Mutating a minibinder against an actinomycete sigma-E factor

The target was an RNA polymerase sigma-70 factor of the sigma-E family from Actinomycetes, or possibly one domain of it: MKTDRSSERTERDRQFAGFVAEKRGHMLHTARLLTAGDNHLAEDLVQTALTKLFVSWRAFQQAESPNAYIKRALFNALMDERRRIWRRFERPVAEVPEGPGVATGADADPELARALKELPPRMRAAVVFRFVHDMDVADTAVALGCSAGTVKSQTARALDKLRASLSPSATPLIPQGATR

The starting design was a 64-residue minibinder: MIERVDPGYYSVLAREPDGRYSGVFVLTPDGPYLLPESEDARLTLEEARRLAREAVERLKRRRR

The site was a largely helical surface, with the hydrophobic target residues L112, F131, L159 and L166 set among the charged D109, E111, R130, D134, D136, D160 and R163. The binder met it mainly with four strands. On the first, M1 and I2 formed main-chain hydrogen bonds with target F131, while R4 paired with target D109 and E111. The second contributed Y10, V12 and R15, the third Y21, F25 and L27, and the fourth P32.

Nothing was measured in the lab: the structures were predicted, and each effect was judged by how the model rated the interface. All mutations were in the binder, and each round was built on and compared with the working design, the best one up to that point.

1. R15L/F25Y/L27F ranked worse than the starting design and was dropped. R15 had made a backbone hydrogen bond to target R130 and lain against target D134, while F25 and L27 both rested on target L159. The variant could not be placed reliably, so its contacts were unknown. Two larger side chains may have crowded that leucine, or a leucine at 15 may have suited its charged surroundings poorly.

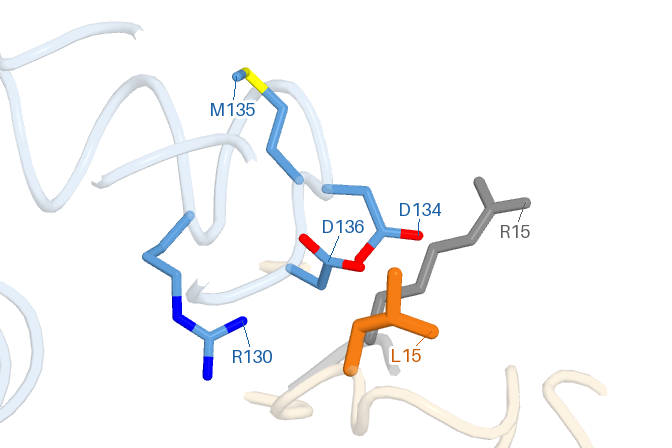
R15L beside target R130, D134, M135 and D136, with the old side chain in gray, the new one in orange and target residues in blue. Each close-up shows one of several predicted models, with close polar atoms joined by dashes; the text follows the consensus of the predictions, so the two can differ.

2. R4N left predicted affinity about level, and the arginine stayed. Its salt bridges from the first strand to target D109 and E111 gave way to a glancing contact between the shorter, neutral asparagine and D109. Those ion pairs apparently added little net benefit, as often happens where water competes for the charges.

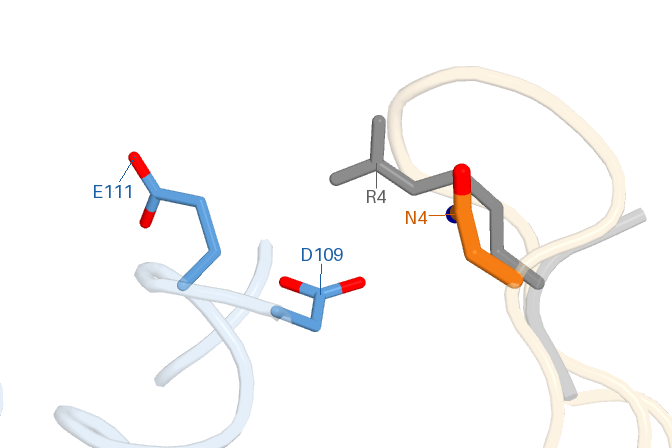
R4N with target D109 and E111.

3. Y10W outperformed the starting design in silico and became the working design. The tyrosine, on the second strand, had hydrogen-bonded to target D109 and leaned on target L166. Tryptophan gave up the hydrogen bond but lay against target D109, L112 and L166 together. The gain belonged to this mutation alone, probably because the broader indole covered that partly hydrophobic patch more fully.

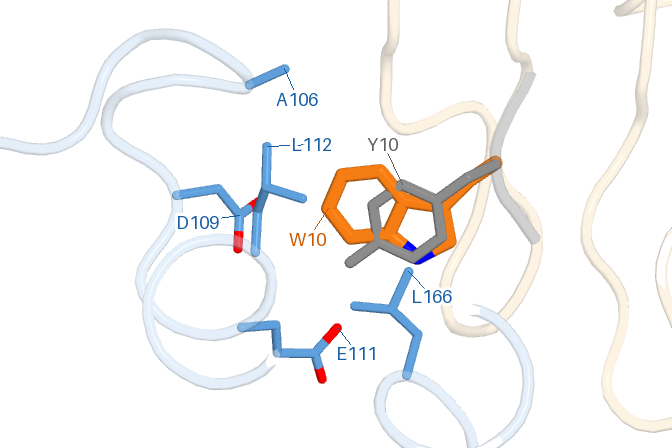
Y10W among target D109, E111, L112 and L166.

4. With E3I/Y21N/D30W, predicted affinity fell sharply. Y21 had both hydrogen-bonded to target D134 and rested against it, whereas the loop residue D30 only grazed target R163 and E3 had no consistent partner. No dependable complex emerged for the variant. Shortening Y21 was a plausible cause, though a bulky tryptophan in the loop could also have done harm.

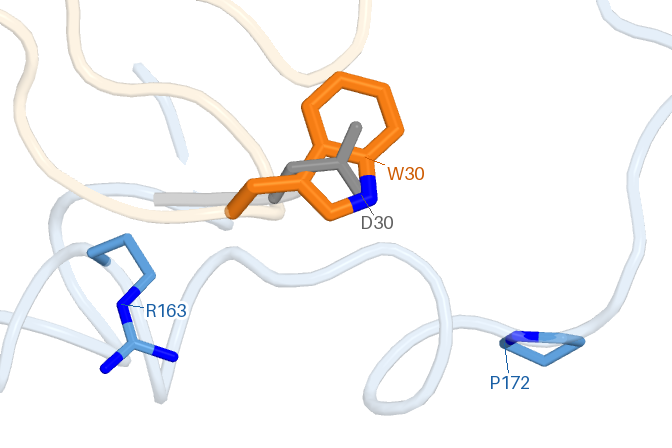
D30W near target R163 and P172.

5. A14E/P17V/Y21T/L27A ranked far worse, and its position on the target was uncertain. Before the change, A14 had brushed target R130 and F131, P17 met target D136, Y21 held target D134, and L27 lay against target L159 and R163. Putting a carboxylate beside F131 while trimming two contact residues could well have been costly, but the four effects could not be separated.

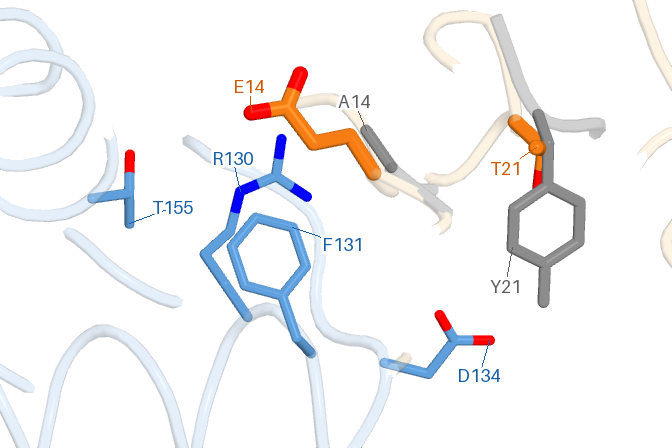
A14E/Y21T laid onto the earlier design's pose, with target R130, F131, D134 and T155.

6. Predicted affinity rose with M1L/V12A/A14M/P32T, and all four mutations were carried forward. On the second strand, M14 settled against target R130 and F131, which alanine had hardly reached, and the smaller A12 kept valine's contacts with target F131 and L159. T32 exchanged proline's contact with target R163 for a hydrogen bond to target D160, and binder P29 gained a backbone hydrogen bond to R163. L1 kept the backbone bond to target D134 but lost the one to F131. Fuller coverage of F131 and the new polar contacts were both reasonable explanations, although neither was tested alone.

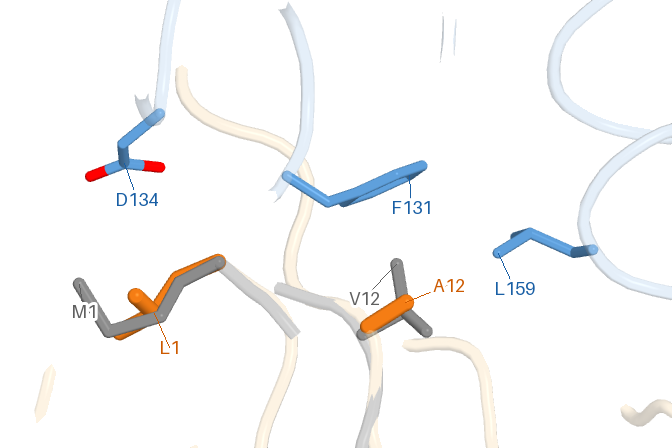
M1L/V12A with target F131, D134 and L159.

7. L1M/L13A/T28S underperformed the new working design in silico and was set aside. Methionine restored the main-chain bond to target F131, and A13 skimmed target F131 and D134 just as leucine had. S28 stayed lightly in touch with target R163 but no longer with S167, and binder Y21 stopped resting against target D134. These small changes did not clearly explain the decline. Alanine favors strands less than leucine does, so L13A may have weakened the binder's own sheet.

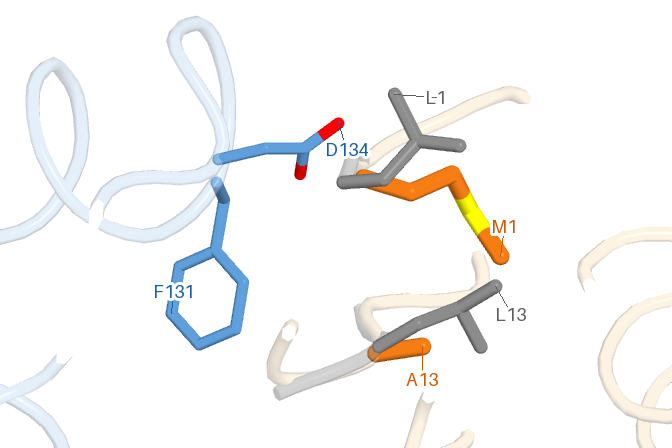
L1M/L13A beside target F131 and D134.

8. L1N/A12R/P36V/R62A brought a steep fall in predicted affinity, and the model found no trustworthy placement for it. Neither P36, in a loop, nor R62, in the helix, had steadily engaged the target, and L1 had bonded to target D134 through the backbone. A12, however, had sat against target F131 and L159. A long, charged arginine in that hydrophobic spot was the likeliest problem, though it was not isolated.

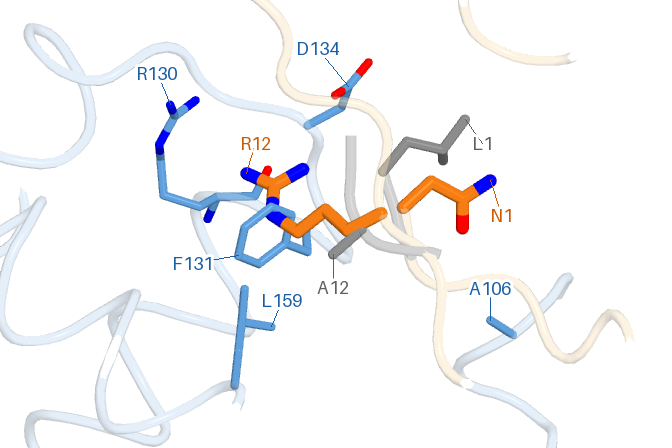
L1N/A12R superimposed on the earlier design's pose, with target R130, F131, D134 and L159.

9. P29Y on its own ranked far worse. The backbone hydrogen bond from this loop position to target R163 was present with either residue, so the contacts did not account for the loss. Proline restricts the backbone, and it may have held the loop between the third and fourth strands in a shape that tyrosine supported less well.

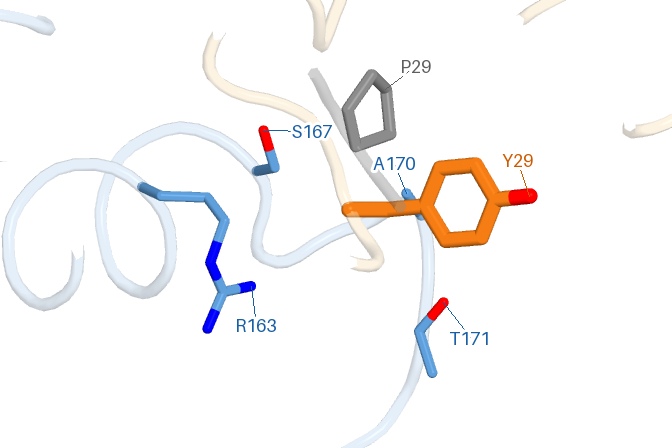
P29Y near target R163, S167, A170 and T171.

10. I2V/F25G/L27M/Y33H underperformed by a wide margin in silico, leaving no reliable complex to inspect. I2 had fitted against target L112 and F131 and paired with the F131 backbone. F25 had covered target L159 and L27 had met target R163, while Y33 had no lasting contact. Valine and glycine both removed hydrophobic surface, and a glycine within the third strand may also have loosened the sheet.

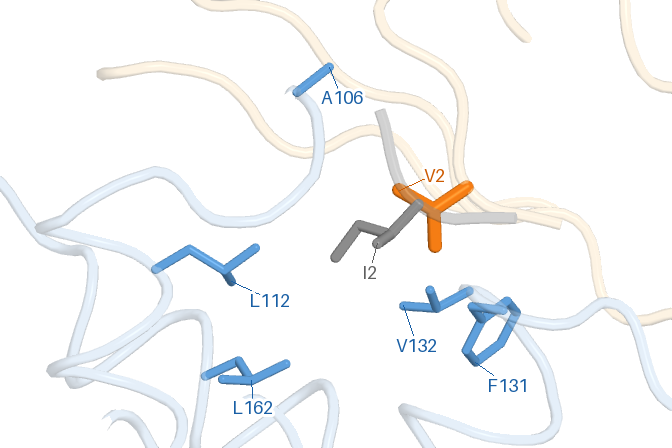
I2V among target L112, F131, V132 and L162.

11. For W10I/Y21H/R58E, predicted affinity fell a long way, and the binding mode was unresolved. The mutations removed the indole that had spanned target D109, L112 and L166, along with the tyrosine that bonded to target D134. R58, on the helix, had made no regular contact. A penalty for shrinking position 10 would agree with round 3, but the other two mutations could have contributed.

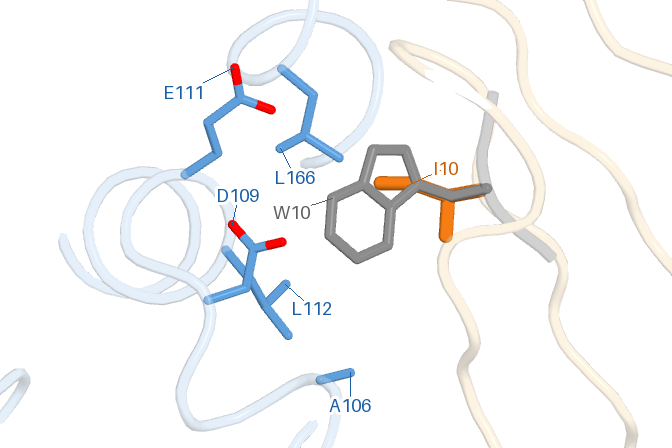
W10I laid onto the earlier design's pose, with target D109, E111, L112 and L166.

12. The single mutation G23H ranked far worse. Neither residue at this third-strand position made steady contact with the target, yet the binder shifted. I2 lost its main-chain bond to target F131, A12 left target L159, and L1 traded its backbone bond to target D134 for one to F131. New contacts from F25 to target F131 and from L27 to target L162 evidently did not compensate. The glycine probably left room that neighboring side chains needed for the sheet to seat well.

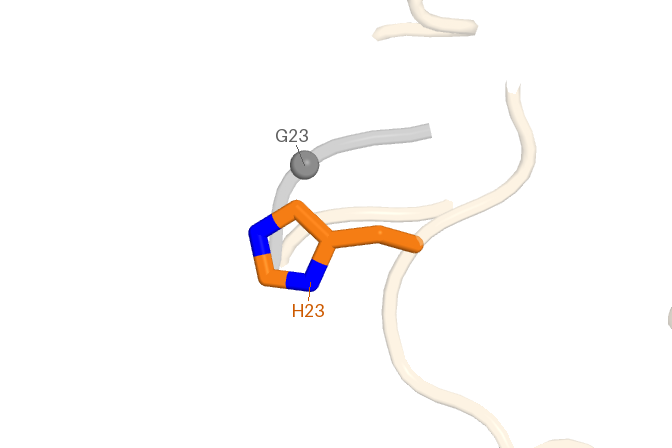
G23H, with no target residue close enough to be drawn.

13. L1E/R4L/Y21F underperformed heavily in silico and could not be positioned with confidence. L1E put a negative charge where the binder had made a backbone bond to target D134. R4L removed the charge that paired with target D109 and E111, and Y21F removed the hydroxyl that bonded to D134. Since losing those salt bridges had cost little in round 2, suspicion fell more on the changes around D134, including possible repulsion between the two acids.

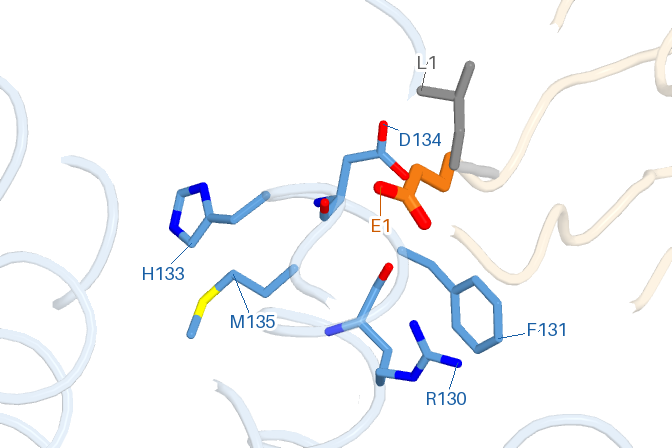
L1E superimposed on the earlier design's pose, with target R130, F131, H133, D134 and M135.

14. L1M/P17K/T28S ranked better and became the working design. M1 regained the main-chain bond to target F131, K17 lay against target D136 as proline had, and S28 just reached target R163. Nearby, binder E16 formed a salt bridge with target R130, while Y21 lost both its hydrogen bond and its packing with target D134. Round 7 had made the same L1M/T28S changes to the same parent, so the difference lay in adding K17, keeping L13, or both. Lysine plausibly complemented the acidic target loop, and replacing proline may have freed E16 to reach its partner.

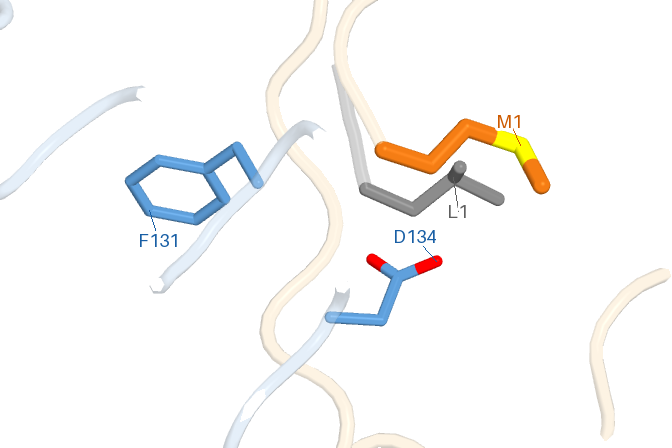
L1M with target F131 and D134.

15. Predicted affinity fell with D6A/W10Y/K17A/S28T, and none of them was kept. Y10 hydrogen-bonded to target D109 and still met L112 and L166, but lacked tryptophan's contact with target E111. A17 scarcely reached target D136, T28 added a faint contact with target S167, and position 6 remained without a partner. The salt bridges from R4 to target E111 and from E16 to target R130 disappeared, although Y21 recovered its bond to target D134. The result was consistent with rounds 3 and 14 in pointing to W10 and K17, without separating them.

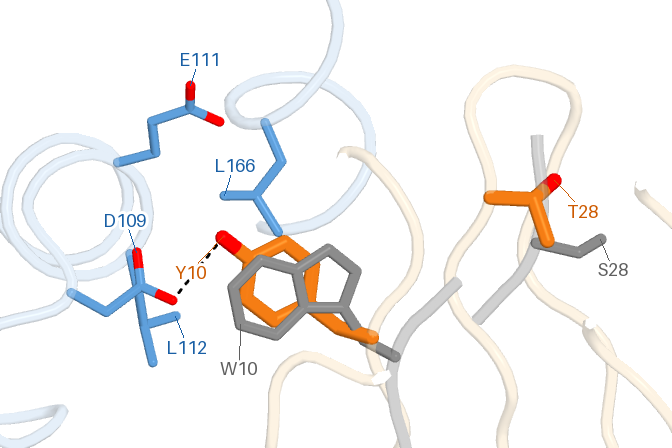
W10Y/S28T, with target D109, E111, L112 and L166.

16. I2F/M14F/R15K/L27I ranked worse than the working design, despite several added contacts. F2 paired with the backbone of target F131 and extended to target L162 and L166, and F14 reached target L159 and R180. K15 gained a salt bridge to target D134, Y21 re-engaged that aspartate, and I27 kept leucine's partners. The binder moved, however, and A12 lost target L159, E16 its salt bridge to target R130, and P29 its backbone bond to target R163. The two rigid rings may have pushed the sheet out of a better overall fit.

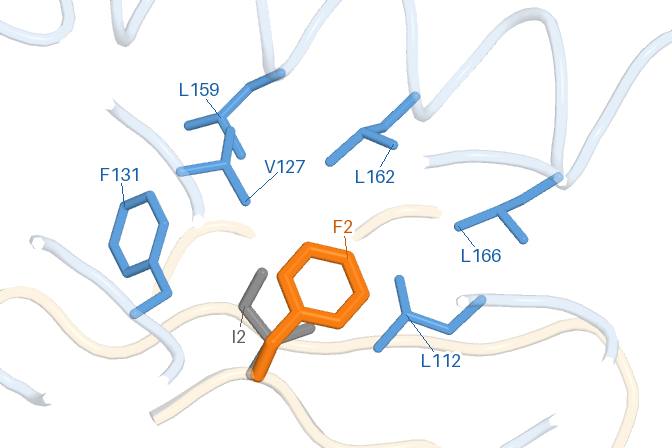
I2F among target L112, V127, F131, L159, L162 and L166.

The best design overall came from round 14, carried Y10W/V12A/A14M/P17K/T28S/P32T, and ranked far better than the start, with a confidently predicted interface: MIERVDPGYWSALMREKDGRYSGVFVLSPDGTYLLPESEDARLTLEEARRLAREAVERLKRRRR

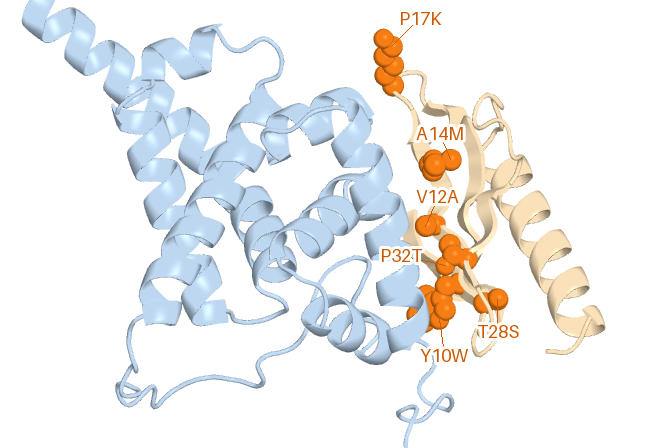
The whole final complex, with the target in pale blue, the binder in pale orange and the side chains that differ from the start as orange spheres.

Taken together, the predictions favored a sheet that covered the target's hydrophobic patch with closely sized side chains. Tryptophan at binder position 10, against target D109, E111, L112 and L166, was the only gain traced to a single mutation. Around target F131 and L159, the preferred combination was I2, a small A12, a flexible M14 and an aromatic F25, with L27 against target L162 and R163. Support for these came from contacts and grouped mutations.

At the polar rim, the predictions favored backbone bonds from M1 to target F131 and D134, from R15 to target R130 and from P29 to target R163. They also favored a design with E16 paired to target R130, K17 beside target D136 and T32 bonded to target D160. The salt bridges of R4 appeared dispensable. Y21 looked safest left alone, since every variant replacing it ranked far worse, although each had other mutations and the final design lacked its contacts with D134.

The clearest things to avoid were histidine in place of G23 and tyrosine in place of P29, each enough to lower predicted affinity sharply. With less certainty, the predictions also disfavored charged residues at 12 and 14, an acid at 1, cutting back F25 or L27, and phenylalanines at both 2 and 14, even where extra bulk brought more contacts.